Nanobody variants against a phenol hydroxylase

The target is phenol hydroxylase from Gammaproteobacteria, possibly a single domain of it: MMVNSNVESDEPIKQAHFVHVTGILKNKFVEFDYSIGTPTLYVELVLPFKQFRQFCIKHDVEELTTEQQHEVELDKLKWRHGQLD

The starting nanobody, numbered sequentially along its chain: QVQLVESGGGLVQTGGSLRLSCAASGRSLSAYSMGWFRQAPGKEREFVSSIRWLGGDTFYANSVKGRFTISRDNAKNTVYLQMNSLKAEDTAVYYCAARTDDDGDPTYPSSYDYWGQGTQVTVSS

Backbone model:
């Protein structure tokens, strides 16, 4: 008896790209967190407005949901309060 | 490659309310400024409302201020137009539009790169 097993895909796995705007510097630059696939694993970036917009379009970025934002904020608090000597 | 589909239109009495939705597919709307336009039979397409991609600034035509509210939910890839206190003059086909460059005037249709098919709103007395 055979179960028709699904052929393992060799296609690239698409991952969501997330941004979360954290600030505006000098009314000229956008500070934001950028992550791929996992919102809590982000890098902090800074770009001028026009470049930030082009970055967002190029990567087809998504904003975090309210639940994801809460998860990220809770994770930040763990890192802040879990600081070692 | 972004595709916009309006919904929520219909027949409503004067003084009534409708909420239009503009769902996007193909791409995230997060970096797009969005607008609503309308066109009555025999008239030019006219600006109704817009919302900026960053910061959420909103703009309204004078004829709809205080009655209409534009909003967006980027997690649902959707833009809304809440229409209250509807008047016969609001009867039109309503179009959702998206733009990638905010250098142009948001009240001009030529400033928008992508358009939906439209949804009919009919206000009867």
């Amino acid at each position: 008896m055979m179960v028709n097993s699904n052929v393992e895909s060799d296609e690239p796995i698409k991952q969501a790209h997330f941004v979360h705007v954290t600030g505006i510097l000098k009314n000229k630059f956008v500070e934001f967190d950028y992550s791929i696939g996992t919102p809590t694993l982000y890098v902090e970036l800074v770009l001028p407005f026009k470049q930030f917009r082009q970055f967002c379009i190029k990567h087809d970025v998504e904003e975090l949901t309210t639940e994801q934002q809460h998860e990220v904020e809770l994770d930040k608090l763990k890192w802040r309060h879990g600081q070692l000597d | 490659q972004v595709q916009l589909v309006e919904s929520g239109g219909g027949l409503v009495q004067t003084g009534g309310s409708l909420r239009l939705s503009c769902a996007a597919s193909g791409r995230s709307l997060s970096a797009y400024s969005m607008g609503w336009f309308r066109q009555a039979p025999g008239k030019e397409r006219e600006f109704v409302s817009s919302i900026r991609w960053l910061g959420g600034d909103t703009f309204y035509a004078n004829s709809v201020k205080g009655r209409f509210t534009i909003s967006r939910d980027n997690a649902k890839n959707t833009v809304y137009l809440q229409m209250n206190s509807l008047k016969a003059e609001d009867t039109a086909v309503y179009y959702c539009a998206a733009r990638t460059d905010d250098d142009g005037d948001p009240t001009y249709p030529s400033s928008y790169d992508y358009w939906g098919q439209g949804t009919q709103v009919t206000v009867s007395s």

All structures here are computed, and so is every verdict on whether a change strengthens, weakens or maintains binding; nothing was measured.

How does the starting nanobody fare with R27S in CDR1 plus T100N and D102G in CDR3?

Prediction: The variant ranks worse. It gives up a positive and a negative charge, but neither it nor the start can be placed on the target with confidence, so contacts offer no explanation. The start remains the working design.

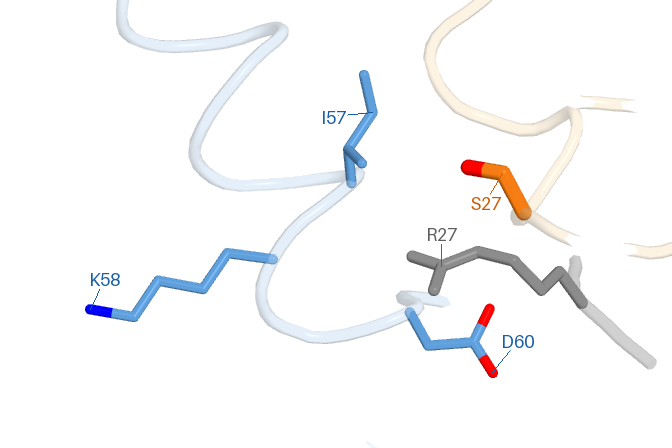
R27S near target I57, K58 and D60, with the old side chain in gray, the new one in orange and target residues in blue. Each close-up shows one of several predicted models, with close polar atoms joined by dashes; the description keeps to bonds found in a majority of the models.

What about S30A in CDR1 together with D102N in CDR3?

Prediction: This pair is expected to hurt, and is not kept. It removes a hydroxyl and a negative charge, but with no reliable model of either complex, the reason is unknown.

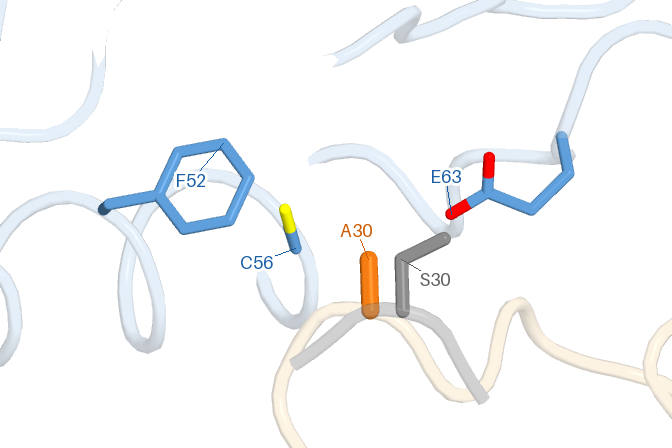
S30A near target F52, C56 and E63, with the old binder superimposed on the new pose.

What happens when two CDR1 serines are replaced, by S28N and S33D?

Prediction: The variant ranks better and becomes the working design. A credible binding pose now appears. The binder's N28 lies against target loop residues D60 and V61, hydrogen bonding to the backbone of both and to the D60 side chain. The binder's D33 forms a salt bridge with R53 on a target helix. An amide suits exposed backbone and a carboxylate suits arginine, so either change or both could be responsible.

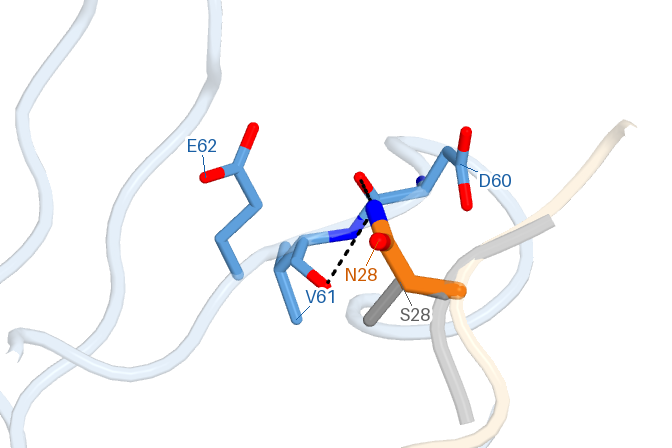
S28N beside target D60, V61 and E62.

How does the working design respond to A31P and D33H in CDR1 with T100V in CDR3?

Prediction: It ranks worse, so the changes are dropped. The binder's A31 had touched target C56 and I57 and made a backbone hydrogen bond to target R53, while its T100 rested on I57. The variant's placement is uncertain. Proline has no backbone NH and restricts the loop, histidine lacks the negative charge that paired with R53, and valine loses a hydroxyl; any of these might contribute.

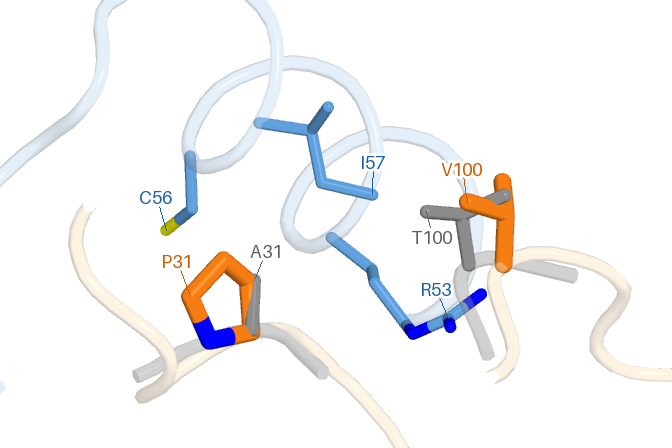
A31P and T100V with target R53, C56 and I57.

What is the effect of Y32I and D33M, side by side in CDR1?

Prediction: The pair is expected to hurt badly and is discarded. No dependable pose remains. The binder's Y32 only grazed target R53, whereas D33 made a salt bridge to it that methionine cannot form. That loss is a plausible cause, though the tyrosine could also be shaping the loop.

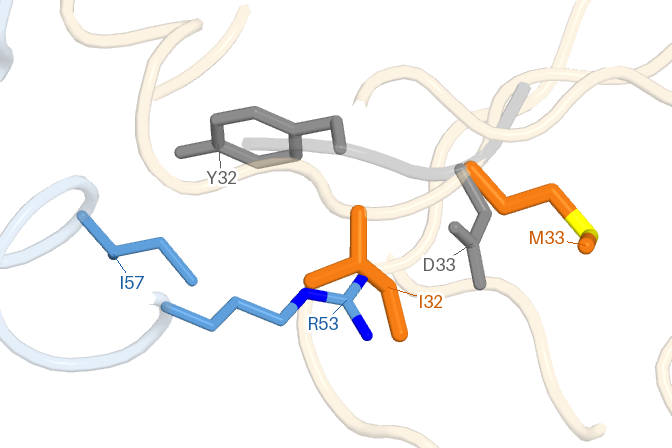
Y32I and D33M near target R53 and I57, with the variant superimposed on the earlier design's pose.

Where do R27K and N28F in CDR1, combined with L54I in CDR2, leave the design?

Prediction: It ranks far worse, and the working design stands. The binder's R27 had formed a salt bridge with target D60 and a hydrogen bond to the backbone of target I57, and its L54 lay against target F49. The variant cannot be confidently positioned. Lysine keeps the charge but offers fewer hydrogen-bond donors, phenylalanine cannot make the side-chain bonds of N28, and isoleucine branches closer to the backbone than leucine. Their effects cannot be separated.

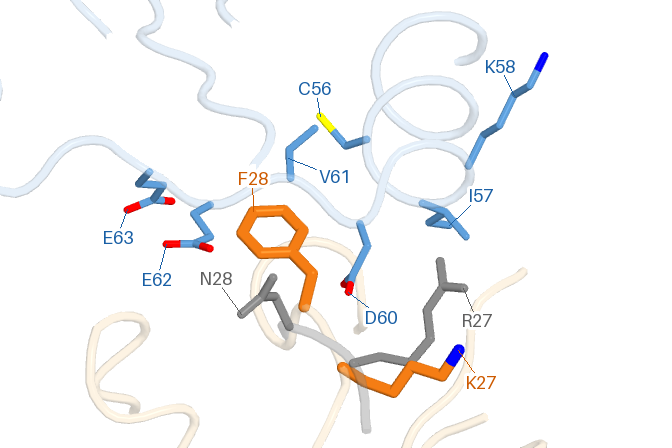
N28F and R27K near target C56, I57, K58 and D60 through E63, with the variant superimposed on the earlier design's pose.

And if R27K is paired with W53D in CDR2?

Prediction: This variant also ranks far worse and is set aside. The binder's W53 had packed against F52 and R53 of the target helix, and the model no longer finds a convincing pose. Aspartate might seem a good partner for arginine, but it cannot supply the broad surface of tryptophan. With R27K also present, the blame may be shared.

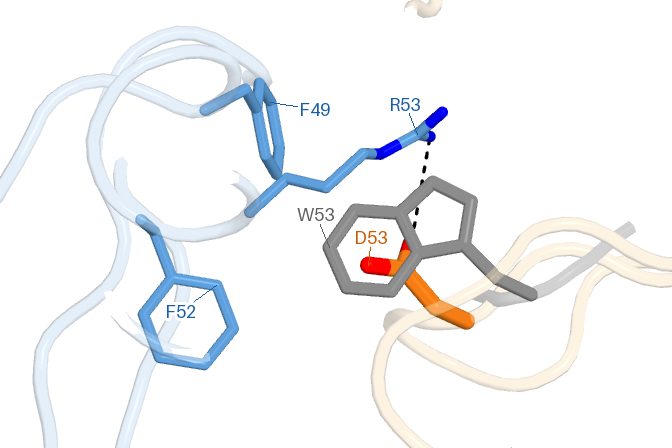
W53D with target F49, F52 and R53.

What follows from S30M in CDR1 and D101T in CDR3?

Prediction: These changes are expected to help, and both enter the working design. The binder's S30 had hydrogen bonded to the backbone of target V61. M30 trades that bond for packing against target V19, C56, V61 and E63, a largely nonpolar patch where strand, helix and loop meet. Binder position 101 only brushes target R53 before and after, although neighboring T100 gains a backbone hydrogen bond to it. Filling the patch is the likelier benefit, but it is not tested alone.

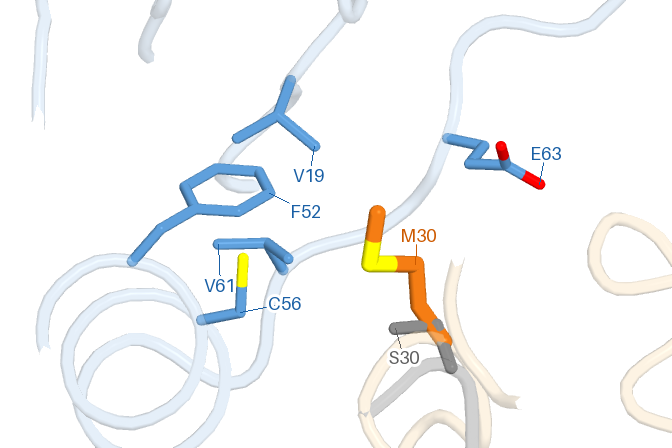
S30M among target V19, F52, C56, V61 and E63.

How do N28D in CDR1 and L54V in CDR2 compare with the working design?

Prediction: The variant ranks far worse and is not retained. Its binding pose is unresolved. The binder's N28 had hydrogen bonded to target D60; aspartate loses the amide donor and would put one negative charge beside another. The binder's L54 had reached target F49 and F52, which the shorter valine may fail to do.

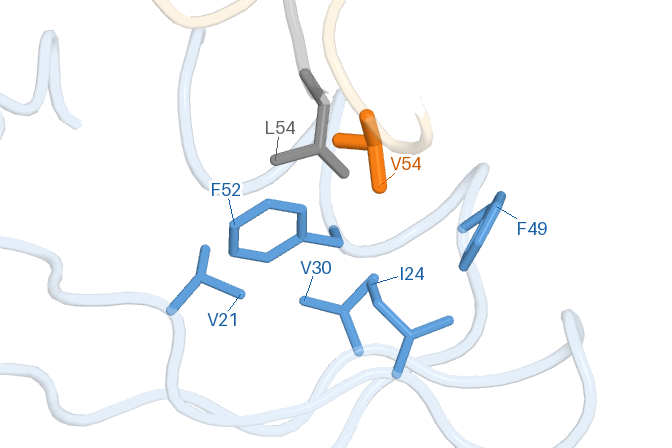
L54V with target V21, I24, V30, F49 and F52.

What comes of one change in each CDR: Y32G, L54N and R99N?

Prediction: Together they are expected to hurt severely, and none is kept. Previously, the binder's Y32 just touched target R53, its R99 backbone hydrogen bonded to that arginine, and its L54 sat on target F49 and F52. Now there is no trustworthy pose. Polar asparagine is probably a poor match for those rings, while the other two changes could unsettle their loops.

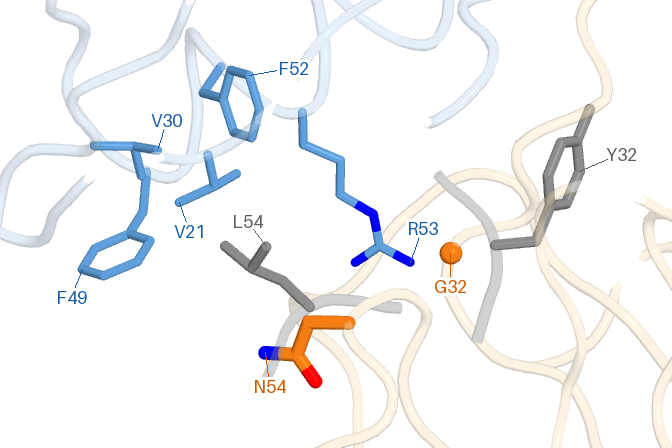
L54N and Y32G near target V21, V30, F49, F52 and R53, with the variant superimposed on the earlier design's pose.

How does the design fare with two larger side chains, D33E and L54Y?

Prediction: It ranks worse, leaving the working design unchanged. The binder's E33 keeps the negative charge but loses the salt bridge, making only marginal contact with target R53. Its Y54 touches target I24 and F49 but no longer F52. Elsewhere, binder W53 gains packing on target F49, while binder A31 and framework N74 lose theirs on target C56 and E63, respectively. The extra bulk appears to shift the fit.

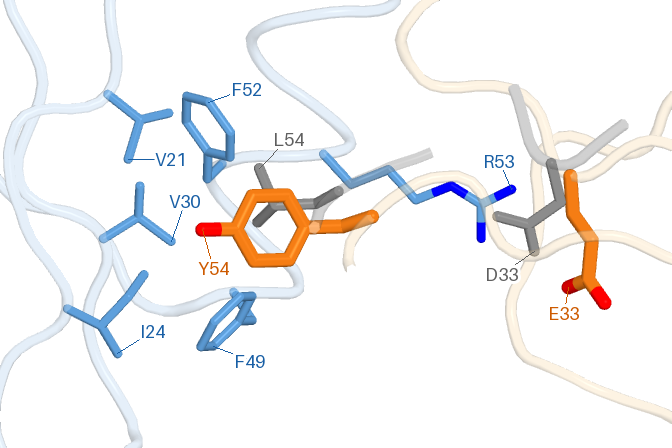
L54Y and D33E with target V21, I24, V30, F49, F52 and R53.

What if D33E comes with T100A?

Prediction: The combination is expected to hurt and is dropped. Again E33 fails to bridge to target R53, suggesting that length matters as well as charge. The binder's A100 keeps the backbone hydrogen bond to R53 but loses the packing on target I57, and its R27 loses the salt bridge to target D60. Binder R52 no longer sits close to the like-charged target R53, but any relief is evidently insufficient.

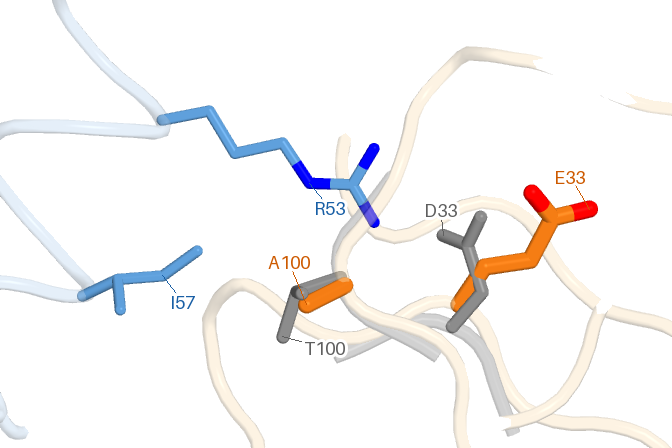
T100A and D33E beside target R53 and I57.

What is the result of R27A in CDR1 with T101W in CDR3?

Prediction: The variant ranks far worse and is rejected. The binder's A27 scarcely reaches target D60, and both the salt bridge and the hydrogen bond to the target's I57 backbone vanish. Binder M30 also loses contact with target V61. W101 adds a backbone hydrogen bond to target R53, which does not appear to compensate.

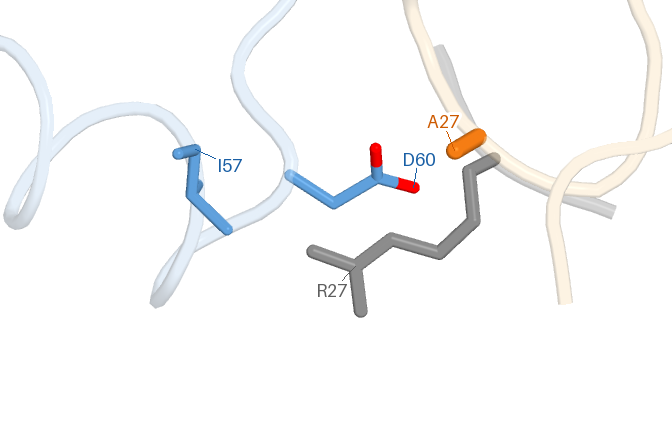
R27A near target I57 and D60.

What about R27E together with T101G?

Prediction: This pair is expected to hurt greatly, so the working design holds. The binder's E27 loses the bonds to target I57 and D60 and hardly touches the latter, whose charge it now shares. G101 grazes target R53 just as threonine did, which points to the charge reversal as the more likely cause.

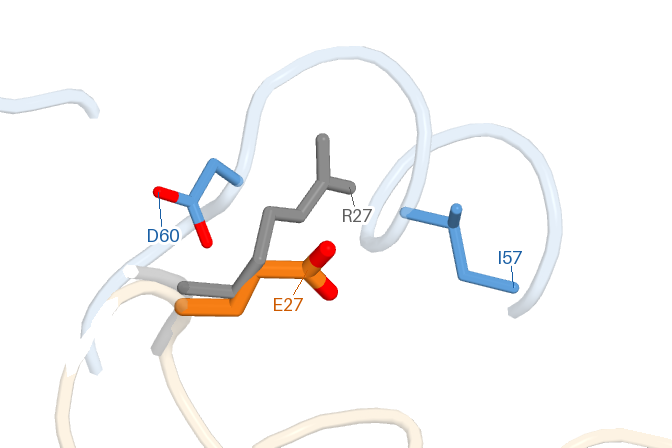
R27E near target I57 and D60.

How do R27Q and D33E, both in CDR1, work out?

Prediction: The variant ranks far worse and is not carried forward. The binder's Q27 still lies against target D60, but makes neither the salt bridge nor the hydrogen bond to target I57. E33 once more loses the bridge to target R53. The drop is larger than in the other D33E variants, suggesting that packing alone cannot replace the arginine at binder position 27.

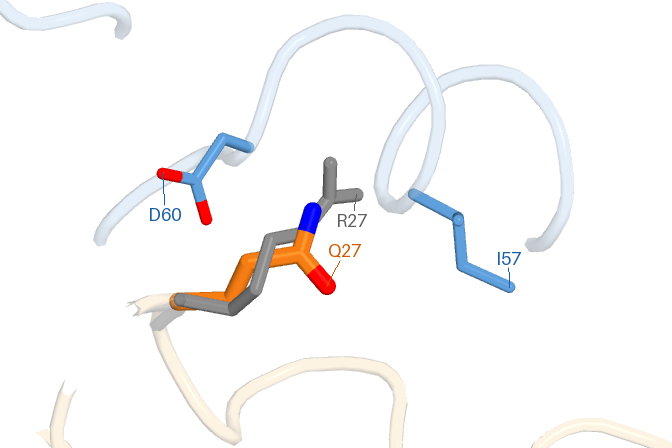
R27Q near target I57 and D60.

What happens with L54V in CDR2 plus T100L and D102Y in CDR3?

Prediction: The set is expected to hurt badly and is abandoned. The complex can no longer be modelled with confidence. Before, the binder's L54 packed on target F49 and F52, its T100 engaged target R53 and I57, and its D102 formed another salt bridge with R53. Tyrosine removes that charge, valine shortens the reach toward the rings, and leucine may crowd the helix. No single change can be blamed.

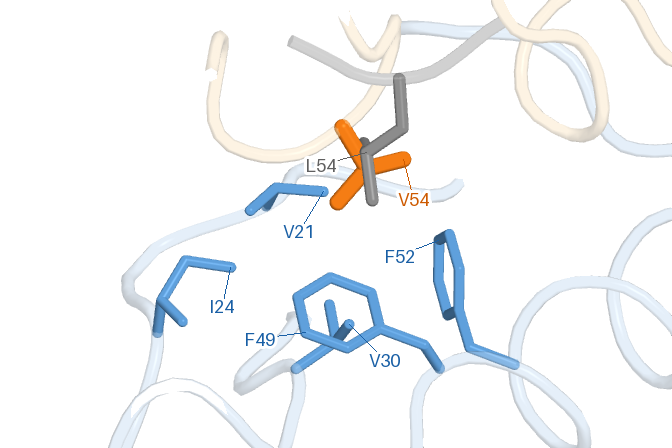
L54V with target V21, I24, V30, F49 and F52.

Where does the design stand after M30Y and A31G in CDR1 with T101D in CDR3?

Prediction: It ranks better, and the variant becomes the working design. The binder's Y30 covers the same target residues as methionine did: V19, C56, V61 and E63. G31 keeps the backbone hydrogen bond to target R53 but gives up packing on target C56 and I57, and binder N74 loses packing on E63. D101, the original residue restored, only brushes R53. The contacts do not explain the gain, although a rigid ring may fill the patch better and glycine may help the loop accommodate it.

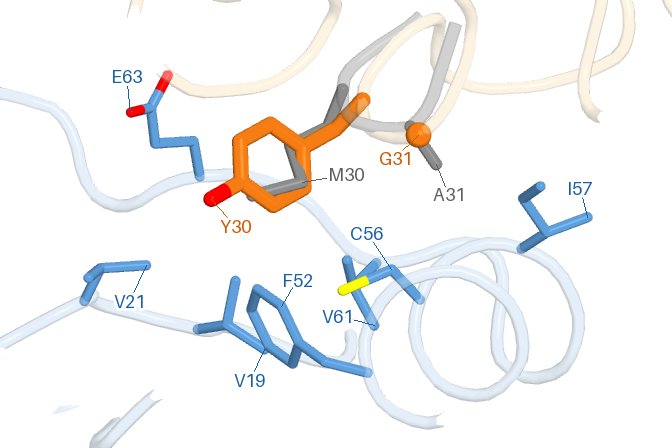
M30Y and A31G among target V19, V21, F52, C56, I57, V61 and E63.

This is the best design overall. It carries S28N, S30Y, A31G and S33D, ranks far better than the start, and has a predicted interface of moderate confidence: QVQLVESGGGLVQTGGSLRLSCAASGRNLYGYDMGWFRQAPGKEREFVSSIRWLGGDTFYANSVKGRFTISRDNAKNTVYLQMNSLKAEDTAVYYCAARTDDDGDPTYPSSYDYWGQGTQVTVSS

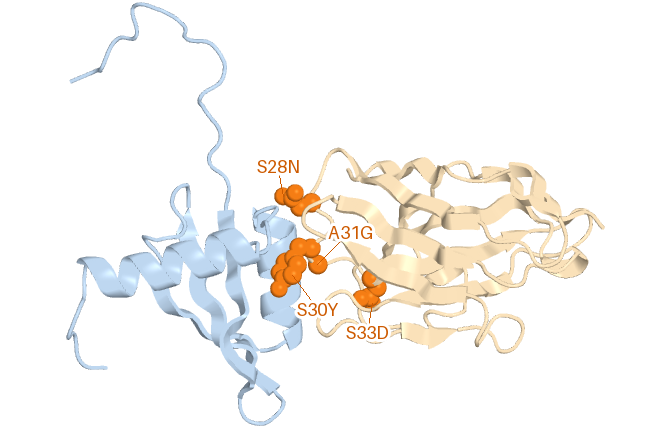
The final complex, with the target in pale blue, the binder in pale orange and side chains that differ from the start as orange spheres.

The predictions favor a binder that surrounds target R53 with negative charge and backbone hydrogen bonds. Binder D33 and D102 supply the salt bridges, and the backbones of G31, R99 and T100 the hydrogen bonds. Binder R52 remains close to that arginine, a possible repulsion that no variant addresses by replacing it.

At the end of the target helix and the loop that follows, the models favor hydrogen-bond donors: binder R27 lies on D60 and bonds to the I57 backbone, N28 bonds to D60 and V61, and framework N74 bonds to E63. The nonpolar surfaces suit a large side chain, tyrosine or methionine, at binder position 30 against target V19, C56 and V61. They also suit binder W53 and L54 over target F52 and F49, and binder T100 on target I57.

The predictions argue against replacing binder R27, putting acidic residues next to target D60, lengthening or neutralizing binder D33, and exchanging binder W53 or L54 for the alternatives tried. Every variant combines several changes, so these preferences are inferences, best supported where the pattern recurs, at binder positions 27, 33 and 54.